Shaping a nanobody against ribonuclease P protein

Our target is the ribonuclease P protein component from Candidatus Falkowbacteria, possibly just one domain of it: MFAKQRSLVKQKDFEKIFKQGRAYYTKLLGVKILTNQSNFNRFGIIVGAKVSKKATERNRLKRQLRQAVWELDKKLKPGFDLAVMALPGFLNQTYANVKSELEKIFKGLKIFK

Our starting nanobody, numbered sequentially like the target, is: QVQLVESGGGLVQAGDSLTLSCAASGRTSSVYAYGWFRQHPGKEREFVASIMLDIDLTYYADSVKGRFTISRDDVKNMVYLQMNSLKPEDTAVYYCAANEYPFSIYNPEDFDYWGQGTQVTVSS

Computed backbone of the complex, before any changes:
């Protein structure tokens, strides 16, 4: 699990990202980022009802997405708050596809080291 | 593709409460956020409140925090703005807006659909 300071949990943190950040979308995922005041990245993972109406399925997809983001974080520039949202196309994707799609997005956002 | 109709505006006294309603119709399944904006005479529209549907997060302008509450009824496709402790400074035309774009919940320029507005007048 991420250390507590590596996760976005407070509404005010999401508010800043949504208000000021920049975004990149694919059919599977949307990511919005904003610079923060620390030397590490923080992530908020969003899987909503548009992806699945089943809470157990949404929680499973959250865990999958969270793991993929955590593995990629080592390759990212530090100092960003990131909101990562699953879009309707996300359902039924393999872990490898999710990770590949995140790499595409992070390249598009130009936040790889 | 989304139509929005506001109601509930009117003339009230300072300190009163008022509930605005917004009826959404059309392709509402594509909406990611609803917002309330207001326009004072001679000014540009300003943000009041918004709700992001997927995770039910609500956001408020500093000037209305603690006094206004945005809510929704997904079954009826209704969005509400409960306005308590109204002040003369709250006098404006209030607009309901909808956005089909995730993450864009504050800037009026990012909202795709708008209602016609409802006048709220708060006298001292």
């Amino acid at each position: 699990m991420f250390a507590k300071q590596r996760s976005l949990v407070k509404q005010k943190d999401f508010e800043k990202i949504f208000k000021q950040g920049r975004a990149y979308y694919t059919k599977l995922l949307g990511v919005k980022i904003l610079t923060n005041q620390s030397n590490f990245n923080r992530f908020g993972i969003i899987v909503g009802a548009k992806v699945s109406k089943k809470a157990t399925e949404r929680n499973r997809l959250k865990r999958q997405l969270r793991q993929a983001v955590w593995e990629l974080d080592k390759k990212l520039k530090p100092g960003f708050d990131l909101a990562v949202m699953a879009l309707p196309g996300f359902l039924n994707q393999t872990y490898a596809n999710v990770k590949s799609e995140l790499e595409k997005i992070f390249k598009g956002l130009k936040i790889f080291k | 593709q989304v139509q929005l109709v506001e109601s509930g505006g009117g003339l009230v006294q300072a300190g009163d409460s008022l509930t605005l309603s917004c009826a959404a119709s059309g392709r509402t399944s594509s909406v990611y956020a609803y917002g309330w904006f207001r326009q004072h005479p001679g000014k540009e529209r300003e943000f009041v409140a918004s709700i992001m549907l997927d995770i039910d997060l609500t956001y408020y302008a500093d000037s209305v925090k603690g006094r206004f509450t945005i809510s929704r009824d997904d079954v009826k496709n209704m969005v509400y703005l409960q306005m308590n402790s109204l002040k003369p400074e709250d006098t404006a035309v209030y607009y309901c807006a909808a956005n089909e774009y995730p993450f864009s919940i504050y800037n009026p320029e990012d909202f795709d659909y708008w209602g016609q507005g409802t006048q709220v007048t708060v006298s001292s």

Every structure and binding effect here is a computed best guess, and none has been measured.

We begin with L57F in the binder's CDR2, where leucine rests against target Q11 and F14. The mutation is expected to improve binding, and becomes the running best. Phenylalanine also reaches target E15 and F18, so its ring probably covers more of this helical surface. Binder D54 gains hydrogen bonds to the target backbone, though binder Y59 loses target F18.

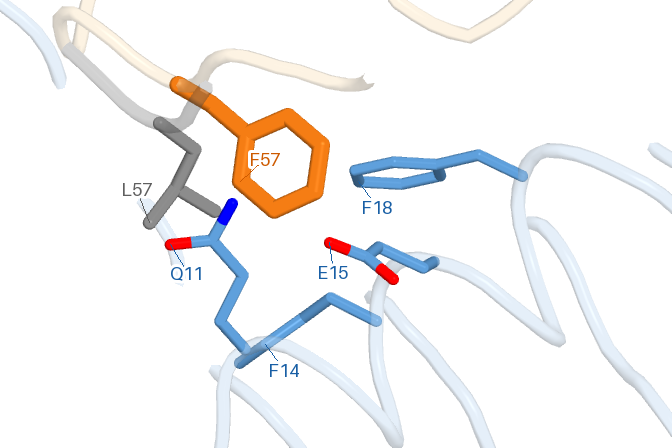
L57F beside target Q11, F14, E15 and F18, with the old side chain gray, the new one orange and target residues blue. Throughout, dashed lines are the polar contacts of just the one model drawn; some don't hold up in repeat predictions, and the text doesn't count them.

Next come S29D in CDR1 and Y101W in CDR3. The serine hydrogen-bonds through its backbone to target K50, and the tyrosine lies against target Y25. All told, the variant is predicted to bind about as before, so we keep neither. The backbone bond survives, and tryptophan adds a hydrogen bond to target Y25 without evident benefit.

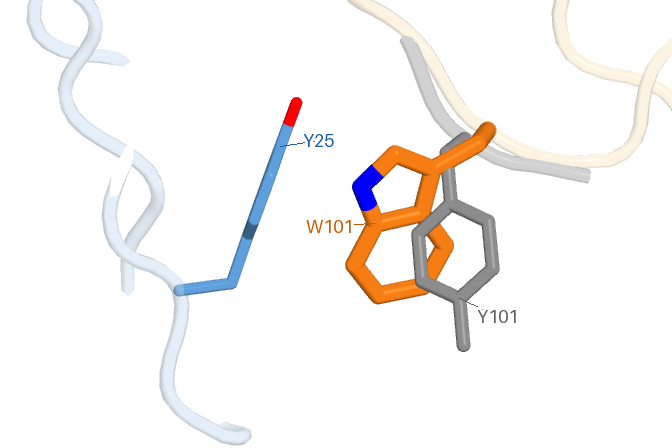
Y101W with target Y25.

Now take Y59W and Y106N, replacing tyrosines that touch target E15 and K19 respectively. The modelled variant performs worse than the running best. Tryptophan adds target F18 and asparagine still meets K19, but binder D54 loses hydrogen bonds to target A49 and K50, which may outweigh the gain.

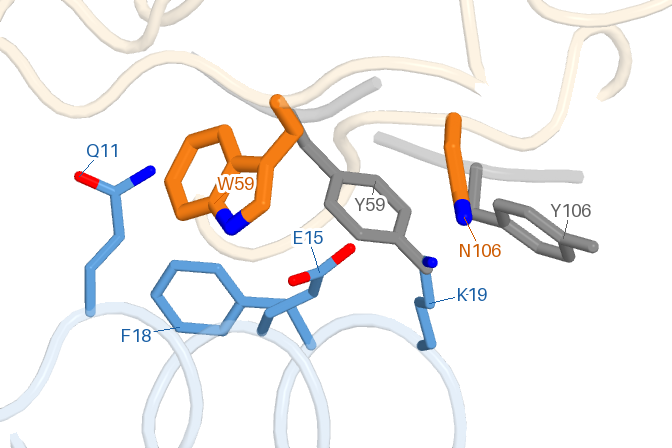
Y59W and Y106N with target Q11, E15, F18 and K19.

Consider T58S, Y59V and F103D. Binder T58 makes a backbone bond to target Q11, and Y59 touches target E15. Binder F103 nestles among target F18, Y25, G30, V31, K32, A83 and M85, with a backbone bond to K32. The prediction is a much worse binder, with no reliable placement on the target. Burying a charge in that largely nonpolar pocket is a plausible cause, though all three mutations could contribute.

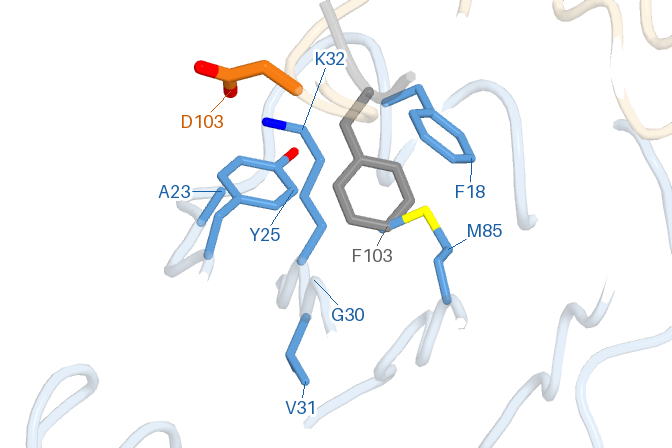
F103D with target F18, A23, Y25, G30, V31, K32 and M85.

We turn to D54E and Y101K. The aspartate touches target G48, K50 and M85 and hydrogen-bonds to the backbone of A49 and K50; the tyrosine touches target Y25. Compared with the running best, the pair is predicted to enhance affinity, and we carry both forward. Glutamate keeps most of these interactions, lysine finds no lasting partner, and binder M52 and F103 each give up an interaction. The contacts don't explain this gain.

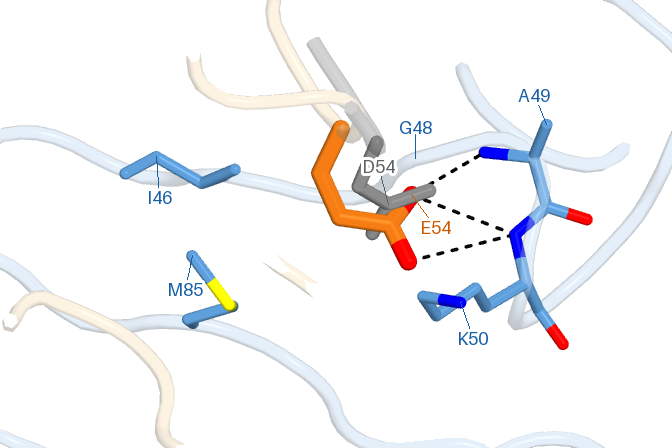
D54E with target I46, G48, A49, K50 and M85.

The next trial combines Y59F, F103Y and Y106R. Binder Y59 now touches target E15 and hydrogen-bonds to K19, binder F103 fills its pocket, and Y106 leans on target K19. These mutations are expected to weaken binding. Tyrosine 103 gains hydrogen bonds to the target backbone, but binder F57 loses target E15 and F18. Position 59 also loses its hydrogen bond, and arginine brings a positive charge close to target K19, which probably repels it.

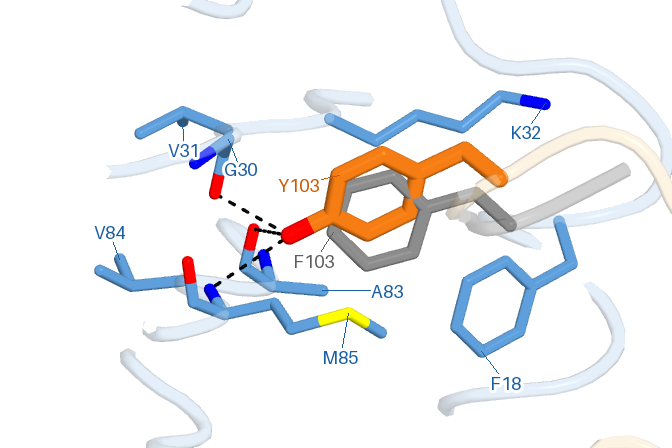
F103Y with target F18, G30, V31, K32, A83, V84 and M85.

What about V31F, F57I and F103N? Binder V31 makes a backbone bond to target K50, F57 covers the helical surface, and F103 occupies the pocket. Overall, this variant is predicted to bind far more weakly, and no convincing complex emerges. Small, polar asparagine seems ill suited to the pocket, but the other mutations may share the blame.

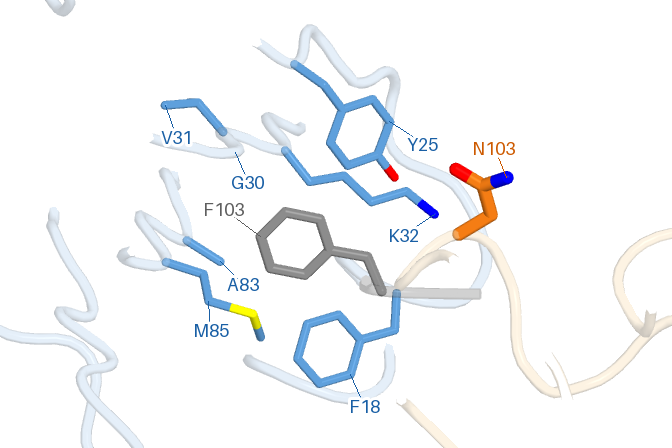
F103N laid onto the earlier design's pose, with target F18, Y25, G30, V31, K32, A83 and M85.

Then we have Y32F, M52L and F103V. Binder Y32 contacts target K50 and M85, while M52 and the pocket residue F103 both touch target F18. The computed performance falls far below the running best, again without a dependable pose. Valine is nonpolar but may be too short for the pocket, although this trial doesn't isolate it.

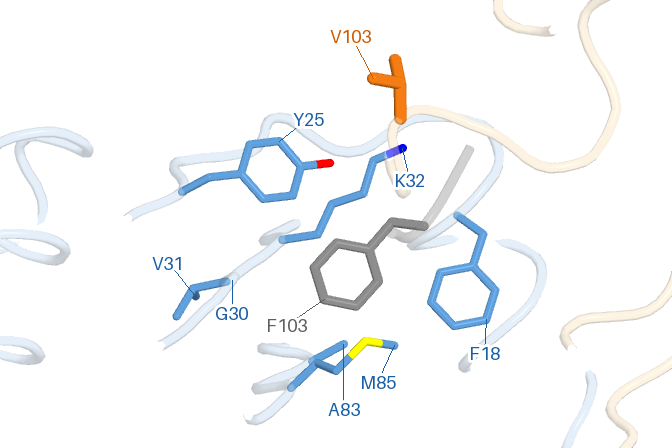
F103V laid onto the earlier design's pose, with target F18, Y25, G30, V31, K32, A83 and M85.

Here are I55Y, F103L and Y106G, at binder positions that touch target I46, the pocket and target K19 respectively. The prediction is a roughly neutral change, so the running best stays. Leucine retains most pocket contacts and makes the backbone bond to target K32, suggesting that a ring is not essential. Tyrosine 55 adds target F18 and M85, perhaps offsetting glycine's loss of K19.

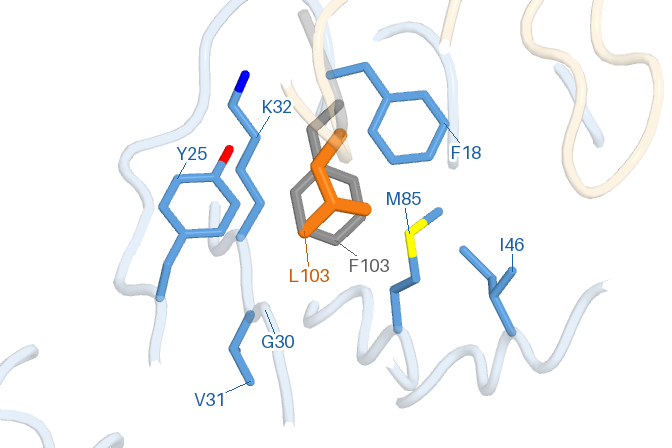
F103L with target F18, Y25, G30, V31, K32, I46 and M85.

Next, F57L and F103P replace the rings on the helical surface and in the pocket. Together they are predicted to reduce affinity sharply, leaving no trustworthy pose. The starting design docks with leucine at 57, so proline is the likelier culprit: it is compact and constrains the loop's backbone.

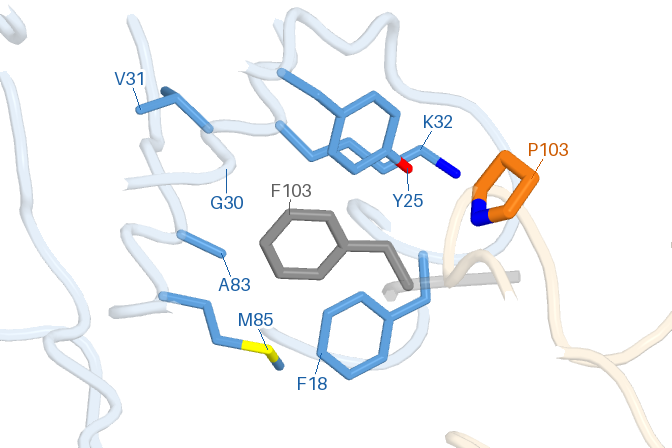
F103P laid onto the earlier design's pose, with target F18, Y25, G30, V31, K32, A83 and M85.

Now consider T58R and Y106D. The threonine has its backbone bond to target Q11, and the tyrosine rests on target K19. The pair is expected to improve binding and becomes our running best. Arginine preserves the backbone bond, while aspartate only grazes K19. Attraction between opposite charges could help, but we cannot separate the two mutations.

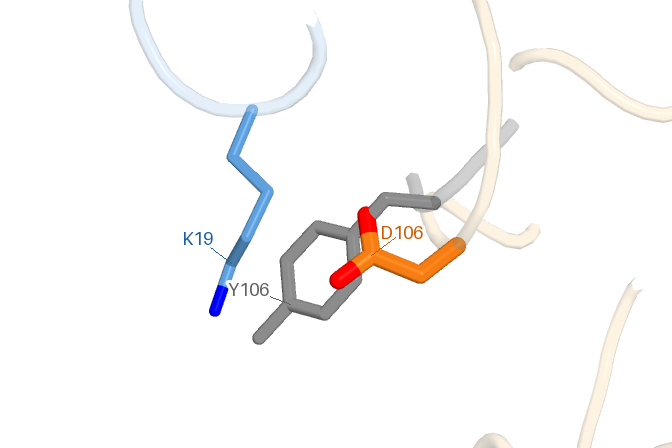
Y106D with target K19.

We try S29D alone, at the serine whose backbone bonds to target K50. All told, predicted binding is essentially unchanged, and we keep serine. Aspartate makes the same bond, which presumably depends little on the side chain.

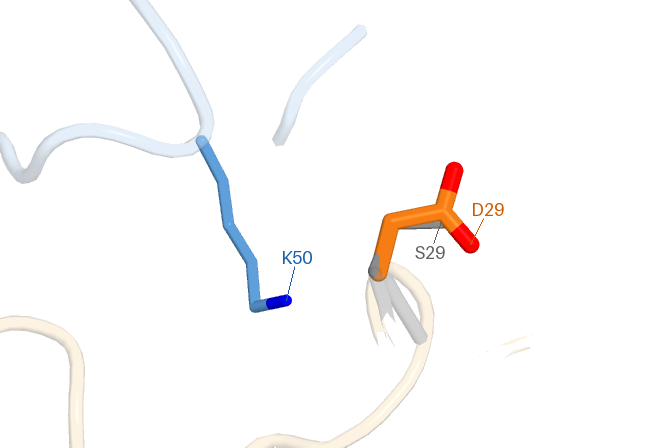
S29D with target K50.

Now S29D, at that same backbone contact, joins N107K, at a CDR3 position with no regular target partner. In the prediction, this variant performs on par with the running best and is set aside. The backbone bond persists, and the new lysine merely brushes target K19, apparently too lightly to matter.

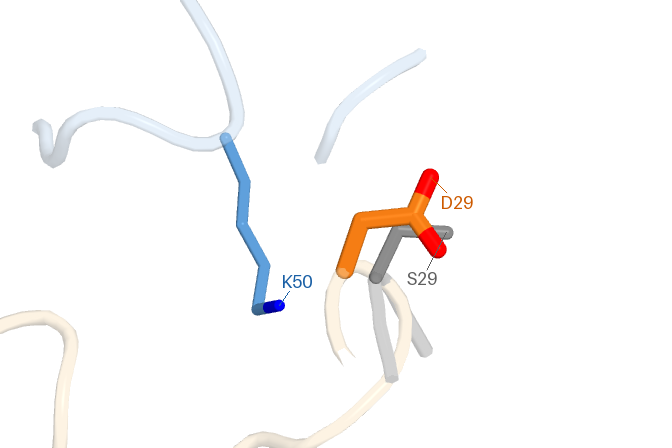
S29D, from the pairing with N107K, beside target K50.

Take S29D with S104G. Binder S29 bonds to target K50 as before, while S104 has no stable target contact. The result is predicted to be a worse binder, although both positions keep their contact patterns. Since S29D alone looks neutral, suspicion falls on glycine, which may loosen the loop beside binder F103.

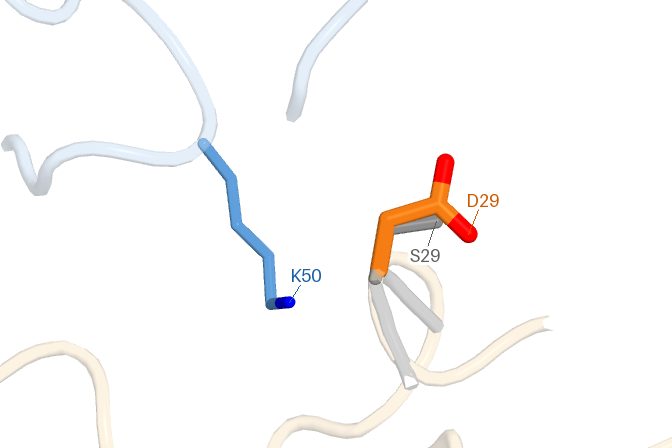
S29D, from the pairing with S104G, beside target K50.

We move to F57R and F103M, revisiting the rings on the helical surface and in the pocket. Compared with the running best, they are predicted to preserve affinity, and neither is adopted. Methionine, long and nonpolar, keeps every pocket partner except target Y25. Arginine retains only target Q11, but binder Y59 shifts from target K19 to F18 and binder D106 settles against K19, possibly compensating.

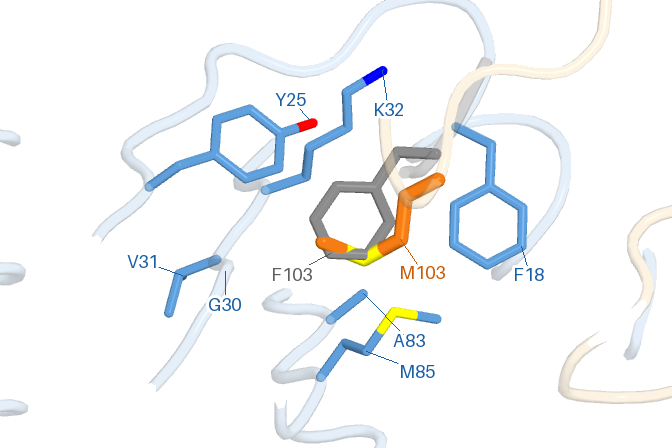
F103M with target F18, Y25, G30, V31, K32, A83 and M85.

Now S29D comes with A33T in CDR1 and D56N in CDR2. Of the old residues, only S29 steadily engages the target, through its backbone bond to K50. The combination is expected to improve binding, and we keep it. That bond remains and the other positions still lack regular partners, so their contacts offer no explanation.

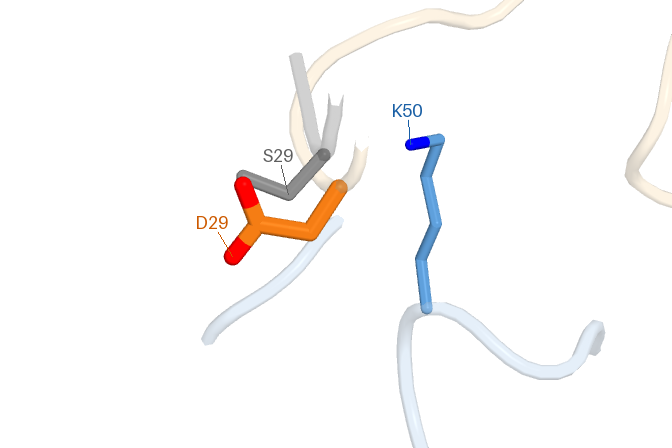
S29D, from the combination with A33T and D56N, beside target K50.

This is our overall best, carrying S29D, A33T, D54E, D56N, L57F, T58R, Y101K and Y106D. It has a confidently modelled interface and is predicted to bind far better than the starting design: QVQLVESGGGLVQAGDSLTLSCAASGRTDSVYTYGWFRQHPGKEREFVASIMLEINFRYYADSVKGRFTISRDDVKNMVYLQMNSLKPEDTAVYYCAANEKPFSIDNPEDFDYWGQGTQVTVSS

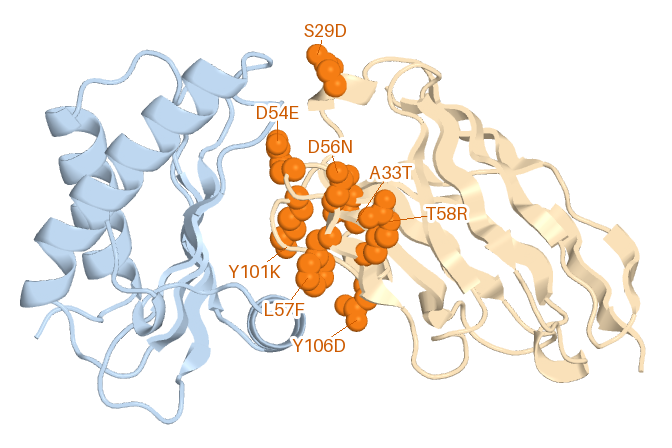
The final complex, with the target pale blue, the binder pale orange and side chains that differ from the start as orange spheres.

So what does this target want? The predictions favor a sizeable nonpolar side chain at binder 103, in the pocket around target F18, V31 and M85. Phenylalanine serves, with leucine and methionine tolerated in combinations. They favor phenylalanine at binder 57 against the helical surface, with M52, I55 and I105 also gathered around target F18. An acid at binder 106 suits target K19, forming a salt bridge in the final model, and glutamate at binder 54 suits the target loop from G48 to K50. Binder positions 29, 31, 58 and 102 supply backbone hydrogen bonds worth preserving.

The predictions argue against small, polar or proline residues at binder 103, a positive charge at 106 and glycine at 104. Each was tried alongside other mutations, so treat those warnings as inferences.